A nanobody against a Streptomyces DUF4440 domain-containing protein

The starting design is a nanobody (VHH) that meets its target, a DUF4440 domain-containing protein from Streptomyces, with all three CDR loops and part of its framework. Every structure and outcome here is a computational prediction, and none comes from an assay. Residues are numbered sequentially along each chain, not by an antibody scheme.

Target (possibly one domain of the protein): MGVRRWWRSRKASAQIERIVDAVNSGHALVADATAYEASGVRQGVAGVLEVYDDHVHFTANSELTAADGGWRTSRSQIAGVRDGDEPGELVIAFRTPGPFQTIVVTPFMHSDKWRTLAAG

Starting nanobody: QVQLVESGGGLVQAGGSLRLSCAASGFTFSNSFSHWYRQAPGKEREWVAAILGPRGVTHYADSVKGRFTISRDNAKNTVYLQMNSLKPEDTAVYYCNVKSFEDYPFADRYWGQGTQVTVSA

Modelled complex:
Amino acid sequence: MGVRRWWRSRKASAQIERIVDAVNSGHALVADATAYEASGVRQGVAGVLEVYDDHVHFTANSELTAADGGWRTSRSQIAGVRDGDEPGELVIAFRTPGPFQTIVVTPFMHSDKWRTLAAG
Amino acid sequence: QVQLVESGGGLVQAGGSLRLSCAASGFTFSNSFSHWYRQAPGKEREWVAAILGPRGVTHYADSVKGRFTISRDNAKNTVYLQMNSLKPEDTAVYYCNVKSFEDYPFADRYWGQGTQVTVSA
């Protein structure tokens, strides 16, 4: 094992630690996600979505190693949830205007809870 | 370049045990969400187990709790799935899936090619 390969991996960023803690504690629903802007453009932004009781937080993959950042909005901005085009995908719609209109998630846990985000 | 190689699958009688391995190159598992998924013929892919983050906290699907154990050896850069008390319903291709949070390359979700587990009655 080369020294160069391993020394840079000793610490996780604050954003990564938040995401890991959110999953492990159960304080948020967390999933891999692709966020799409309101323009309807097919190119999405890959990242991670956290859904808390009062807000959501989307962190792009390019932002994960930064100390902070990402997009946050109130939980009340979720307009609906529907099945996506591929098995296991769910599409979360947000009220406009905002930078993202939809976020597609692929949950590994709690699929039923994800499906009911807009019901409450 | 991230590569995941699963091994350890095979044919086993009901009640038996198998240990699956997922060896990784190109990142370390300590800064990752590591998962096992499975897919039986004609069914959707199903999440089985996860080992998450530096503390290695584990989570399991209800269908495997008490029978399967996910573990990780950071020195060997390998994630394991110990499967005990196997049932015919466990028959599937098992996939390793990882999202790495490494410092230098941004990680995507990576899948292995899968390893077949067949449990005979």
């Amino acid at each position: 094992m080369g020294v160069r390969r391993w020394w840079r991996s000793r610490k996780a960023s604050a954003q990564i630690e938040r995401i890991v803690d959110a999953v492990n504690s159960g304080h948020a629903l967390v999933a891999d996600a692709t966020a799409y802007e309101a323009s309807g453009v097919r190119q999405g932004v890959a990242g991670v979505l956290e859904v808390y009781d009062d807000h959501v937080h989307f962190t792009a993959n390019s932002e994960l190693t930064a100390a902070d950042g990402g997009w946050r909005t109130s939980r009340s901005q979720i307009a609906g949830v529907r099945d996506g085009d591929e098995p296991g995908e769910l599409v979360i719609a947000f009220r406009t205007p905002g930078p993202f209109q939809t976020i597609v998630v692929t949950p590994f846990m709690h699929s039923d809870k994800w499906r009911t985000l807009a019901a409450g | 370049q991230v590569q995941l190689v699963e091994s350890g699958g095979g044919l086993v009688q009901a009640g038996g045990s198998l240990r699956l391995s997922c060896a990784a190159s190109g990142f370390t598992f300590s800064n990752s969400f590591s998962h096992w998924y499975r897919q039986a013929p004609g069914k959707e892919r199903e999440w089985v187990a996860a080992i998450l983050g530096p503390r290695g906290v584990t989570h399991y699907a209800d269908s495997v709790k008490g029978r399967f154990t996910i573990s990780r050896d950071n020195a060997k850069n390998t994630v394991y799935l110990q499967m005990n008390s196997l049932k015919p319903e466990d028959t599937a291709v098992y996939y390793c899936n990882v999202k790495s949070f490494e410092d230098y390359p941004f990680a995507d979700r990576y899948w292995g090619q899968g390893t077949q587990v067949t449990v005979s009655a």

The binder's Phe33, Leu52 and Val57 lie along a target helix bearing Ile19, Val20, Val23 and Asn24. Binder His35, Trp47 and His59 cover the target's loop residues Phe108 and Met109. In CDR3, Lys99 and Arg109 pair with the target's Asp32, while Phe101 rests against target Ile16 and Leu64. Each variant is compared with the baseline, meaning the best design so far.

F33V + L52G changes two binder residues on the helix. Phe33, in CDR1, touches the target's Ile19, Val20 and Val23, and Leu52, in CDR2, touches Val23. The variant is predicted to bind worse, and no reliable pose emerges. Both swaps remove nonpolar bulk from a hydrophobic patch, a plausible cause, though their effects cannot be separated.

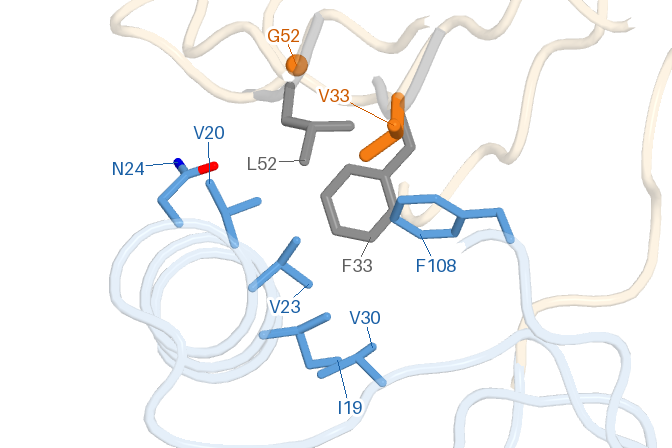
F33V + L52G overlaid on the baseline pose near target Ile19, Val20 and Val23, with old side chains gray, new ones orange and target residues blue. Only one of the repeated predictions is pictured each time, with dashes for its possible hydrogen bonds; the text counts only contacts that most of the models share.

R55K alters a CDR2 arginine that forms a salt bridge with the target's Asp21. Predicted affinity is about level, so Arg55 stays. The pose shifts, Lys55 only grazes target Glu17, and binder Lys99 loses its hydrogen bond to target Asn61. The Asp21 salt bridge therefore seems dispensable.

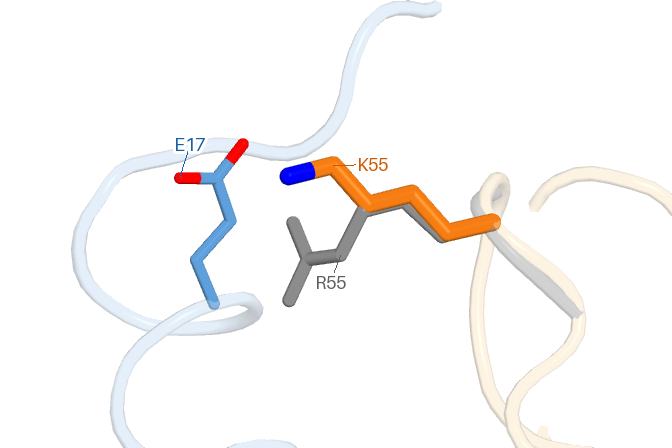
R55K beside target Glu17, with the old binder overlaid on the new pose.

F106Y adds a hydroxyl to a CDR3 ring that has no lasting contact with the target. The score is essentially unchanged, and the swap is not kept. Tyr106 does not engage the target either. Elsewhere, binder His59 reaches target Asn24 and binder Tyr104 reaches target Ser62, without evident benefit.

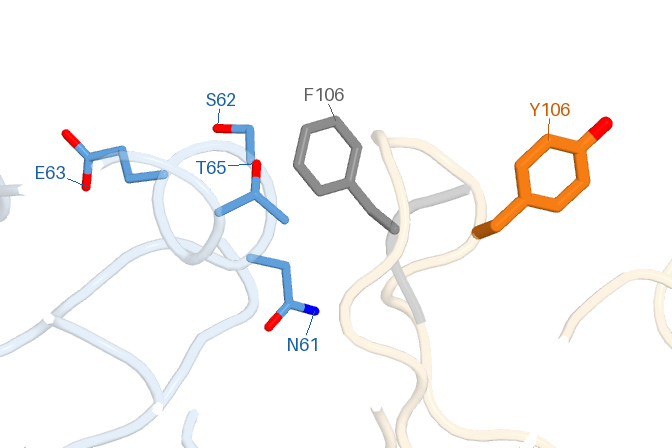
F106Y with target Asn61, Ser62, Glu63 and Thr65.

F33I replaces the CDR1 ring that lies over the target's Ile19, Val20 and Val23. It is predicted to diminish binding, and the complex cannot be modelled with confidence. Isoleucine is also hydrophobic, so the patch probably needs the reach or flat face of the ring as well.

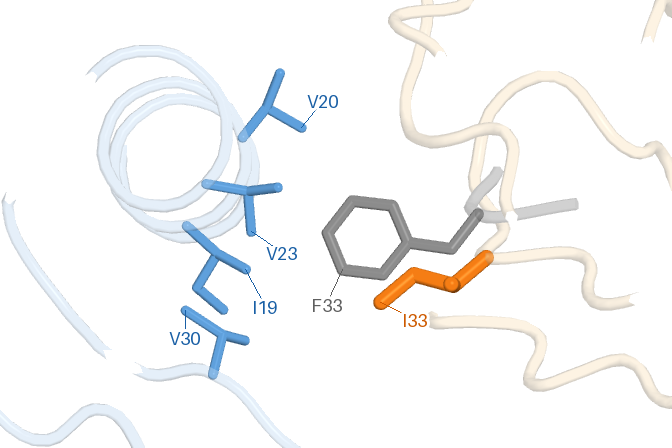
F33I with target Ile19, Val20, Val23 and Val30.

L52I moves the branch point of the CDR2 side chain that touches the target's Val23. Predicted affinity rises, and the variant becomes the baseline. Ile52 keeps Val23 and adds target Asn24, which binder His59 now also contacts. Size and hydrophobicity hardly change, so branching nearer the backbone likely gives a closer fit to the helix.

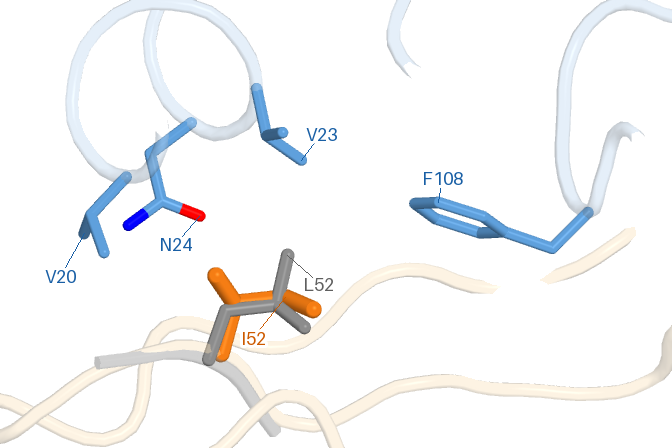
L52I with target Val20, Val23, Asn24 and Phe108.

E102D shortens an acidic CDR3 residue that just brushes the target's Arg8. The variant is superior by the score, and Asp102 joins Ile52 in the baseline. Asp102 has no persistent contact with the target, so the contacts do not explain the gain.

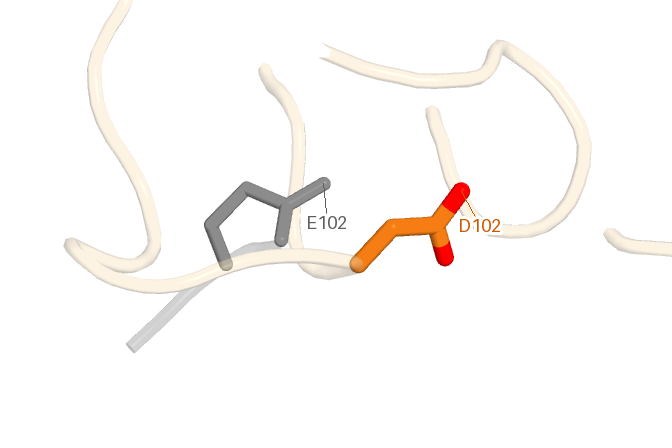
E102D, with the old binder overlaid on the new pose and no target residue near enough to draw.

G53L puts a large side chain on a CDR2 glycine that lightly touches the target's Val20. Predicted affinity falls sharply, and the swap is dropped. With no dependable pose, the cause can only be inferred. There may be little room beside the helix, or the loop may need a backbone shape that glycine adopts most easily.

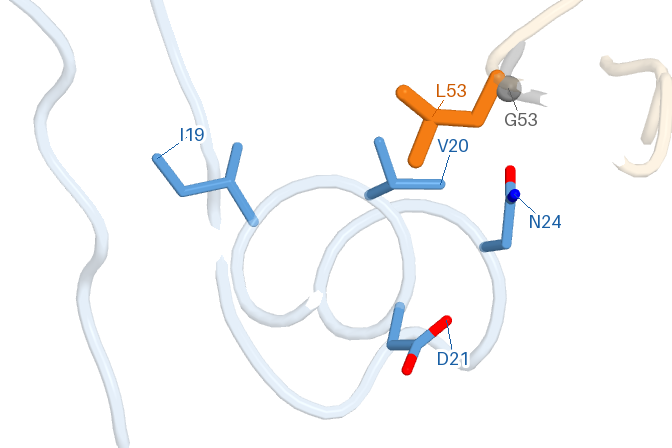
G53L overlaid on the baseline pose, with target Ile19, Val20, Asp21 and Asn24.

K99N + R109Y replaces two CDR3 residues that each lie against the target's Asp32 and form a salt bridge with it. Lys99 also hydrogen bonds to target Asn61. The pair is expected to hurt badly, and it yields no credible pose. Neither new residue is charged, which probably leaves Asp32 without a partner, although this variant cannot assign the loss to either swap.

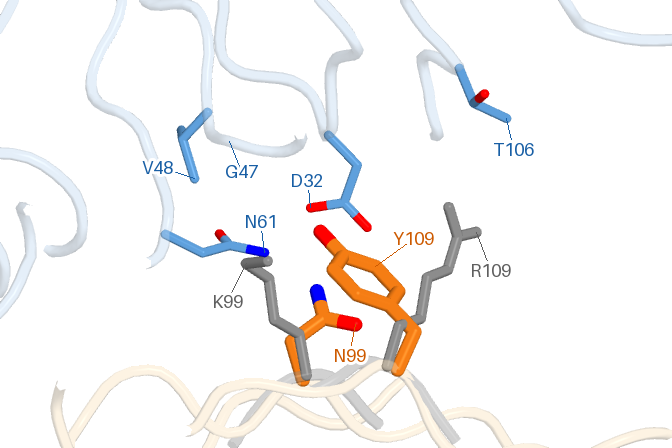
K99N + R109Y overlaid on the baseline pose, with target Asp32, Gly47, Val48 and Asn61.

K99R + F101L again changes Lys99, the partner of target Asp32 and Asn61, along with Phe101, which sits against target Ile16 and Leu64. The combination is predicted to boost binding, and both swaps enter the baseline. Arg99 retains the salt bridge and the hydrogen bond, Leu101 retains the hydrophobic contacts, and binder Phe33 now reaches target Phe108. Arginine's broad charged group may suit its polar partners better, or leucine may settle more easily into its site. Neither swap is tested alone, so they share the credit.

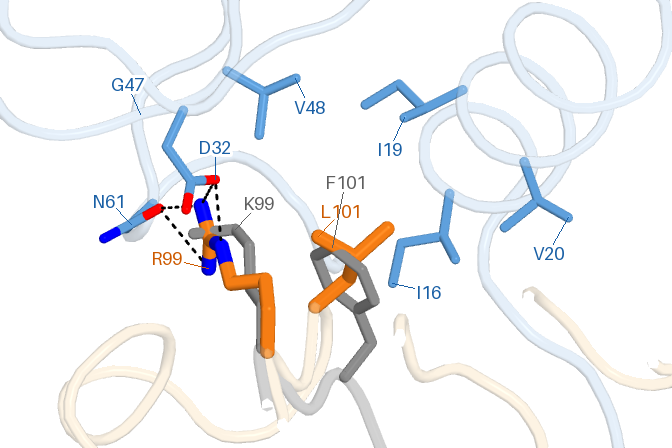
K99R + F101L with target Ile16, Asp32, Asn61 and neighboring residues.

V57L + H59I changes two CDR2 residues around the target's Asn24. Val57 leans on it, while His59 by now hydrogen bonds to it and also touches target Met109. The variant is far inferior by the score and has no trustworthy pose. Isoleucine cannot supply histidine's hydrogen bond, and the longer leucine may crowd the site. Either could be responsible.

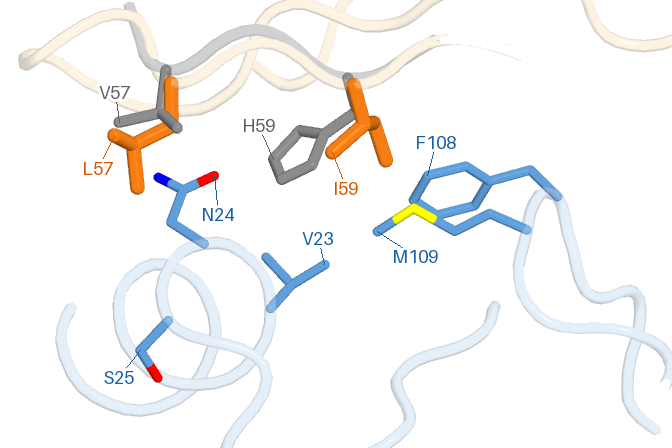
V57L + H59I overlaid on the baseline pose, with target Val23, Asn24, Phe108 and Met109.

H59S changes only the histidine that spans the target's Asn24 and Met109. It is predicted to bind much worse, again without a settled pose. Serine is polar but probably too short to bridge those residues. Losing His59 can thus be costly by itself, which suggests that the site wants both the ring's bulk and its hydrogen bonding, and leaves the effect of V57L unknown.

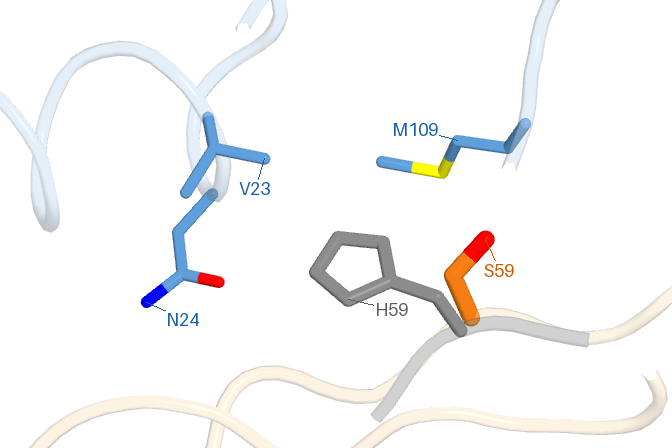
H59S overlaid on the baseline pose, with target Val23, Asn24 and Met109.

P54L replaces a CDR2 proline in glancing contact with the target's Val20. The swap is expected to hurt, and Pro54 stays. Leu54 finds no stable contact despite its greater length. Proline's value may lie in holding the loop's shape, since it contributes so little surface.

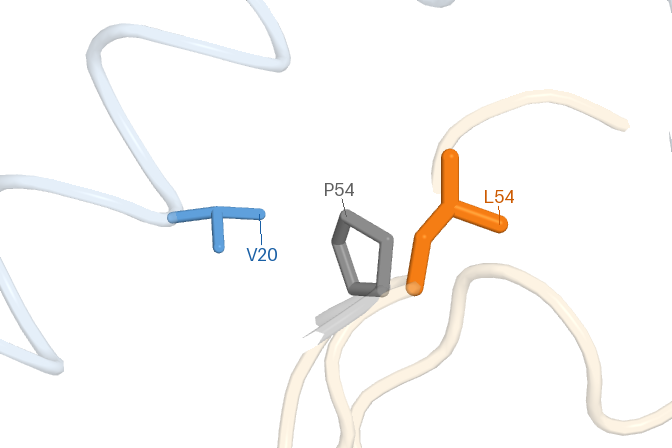
P54L beside target Val20.

R99P substitutes proline for the CDR3 arginine that pairs with the target's Asp32 and hydrogen bonds to its Asn61. Predicted affinity falls steeply, and no convincing pose is found. Proline offers neither a charge nor a hydrogen bond donor, and it may also distort the base of the loop.

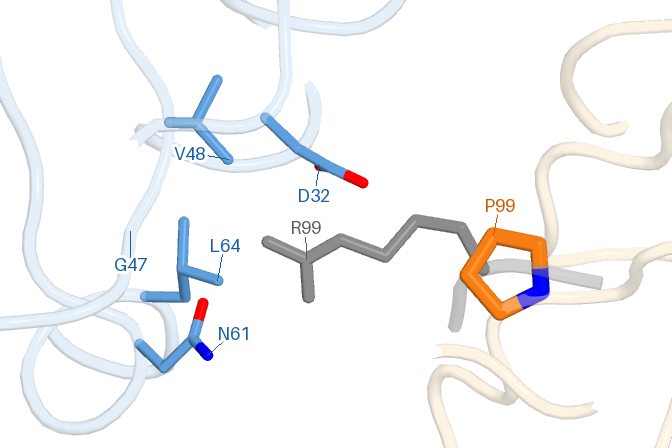
R99P overlaid on the baseline pose, with target Asp32, Val48, Asn61 and Leu64.

R99N tries a neutral polar residue in place of the same link to target Asp32 and Asn61. It is predicted to diminish binding greatly, and the pose is again uncertain. Asparagine lacks proline's backbone constraint and can hydrogen bond, so the common problem is probably the loss of a long, positive side chain. Binder Arg109, still present, does not make up for it.

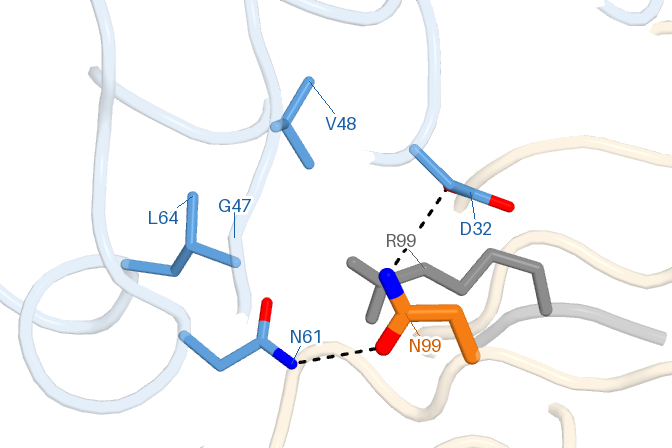
R99N with target Asp32, Gly47, Val48 and Asn61.

G53S gives the CDR2 glycine next to the target's Val20 a small polar side chain. The variant is much inferior by the score, with no reliable placement on the target. Even a small addition is poorly tolerated, so leucine's size alone is unlikely to explain the earlier result.

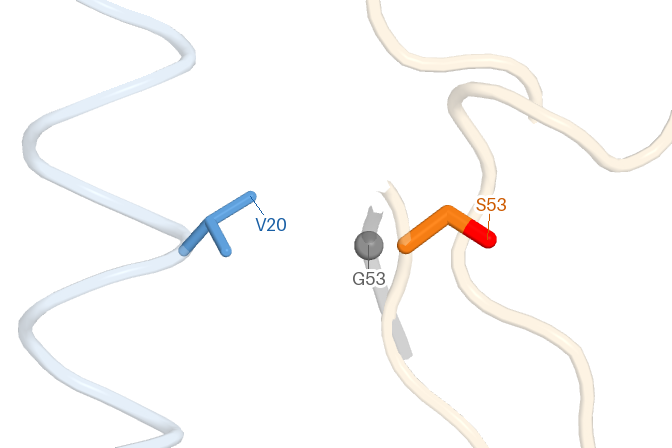
G53S beside target Val20.

G53Q places a longer, flexible polar residue at that glycine, which only skims target Val20. It is predicted to bind far worse. This time a pose is obtained, and Gln53 still just grazes Val20. However, neighboring binder Ile52 loses a backbone hydrogen bond to target Asn24 and a contact with target Phe108, both present in the current baseline. Taken with leucine and serine, this suggests that a side chain here disturbs how CDR2 seats against the helix.

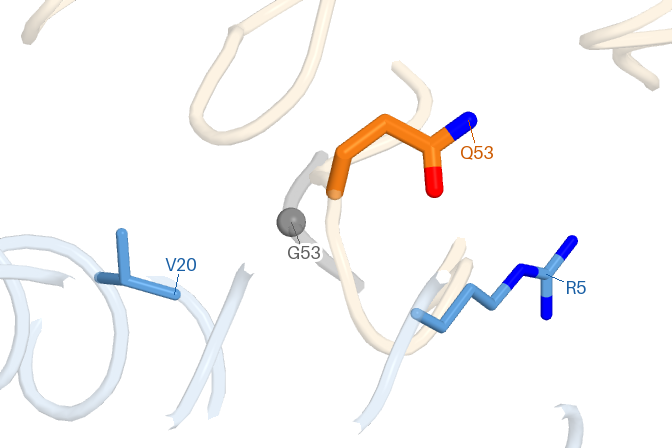
G53Q with target Arg5 and Val20.

F33V, now on its own, shrinks the CDR1 ring that in this baseline touches the target's Val23 and Phe108. Predicted affinity falls a long way, and no firm pose remains. As with isoleucine, a short branched side chain probably cannot fill the space that the ring occupies between the helix and the loop.

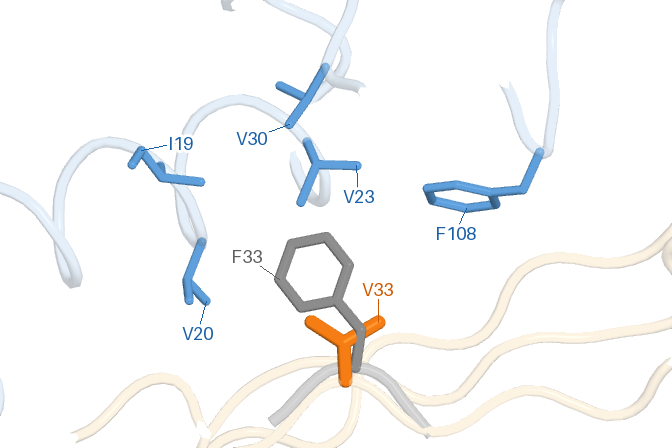
F33V overlaid on the baseline pose, with target Ile19, Val20, Val23 and Phe108.

D108N removes the charge from a CDR3 aspartate that hydrogen bonds to target Asn61 in the starting design but has no regular contact in the baseline. Predicted binding is about the same, and Asp108 is retained. Asn108 brushes target Ala46 and Asn61, while binder His59 loses its packing against target Asn24. The charge at this position appears to matter little.

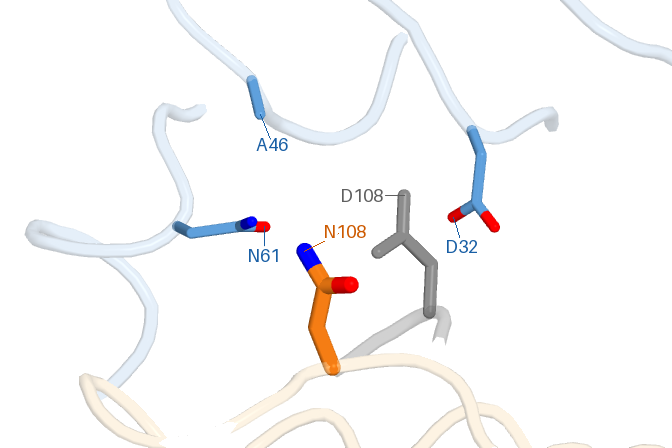
D108N with target Asp32, Ala46 and Asn61.

The best design overall carries L52I + K99R + F101L + E102D. It is predicted to bind far better than the starting nanobody, and its interface is modelled with confidence.

Final nanobody: QVQLVESGGGLVQAGGSLRLSCAASGFTFSNSFSHWYRQAPGKEREWVAAIIGPRGVTHYADSVKGRFTISRDNAKNTVYLQMNSLKPEDTAVYYCNVRSLDDYPFADRYWGQGTQVTVSA

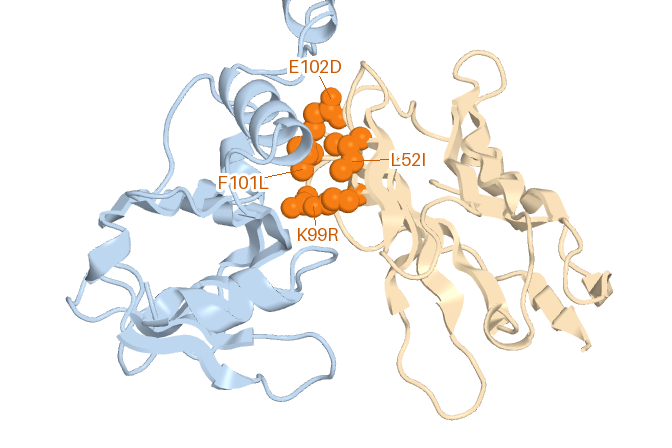
The final complex, with the target pale blue, the binder pale orange and the side chains that differ from the start as orange spheres.

The predictions favor a binder that fits closely over the target's Val23, Asn24 and Phe108. That means a ring such as phenylalanine at binder position 33, isoleucine at 52, and histidine at 59 to hydrogen bond with Asn24 and touch Met109. Glycine at 53 and proline at 54 are preferred although they make little contact, probably because they shape CDR2. Binder His35 and Trp47 also cover target Phe108, but neither is varied here.

In CDR3, the predictions favor a long, positive side chain at 99, facing target Asp32 and Asn61, and a hydrophobic one at 101, against target Ile16 and Leu64. Arginine with leucine is the best pairing tried. Aspartate is preferred to glutamate at 102 for reasons that remain unclear, and conservative swaps at 55, 106 and 108 make little difference. The changes to avoid, by these predictions, are a smaller aliphatic residue at 33, a side chain at 53, and the loss of His59, Pro54 or the positive charge at 99.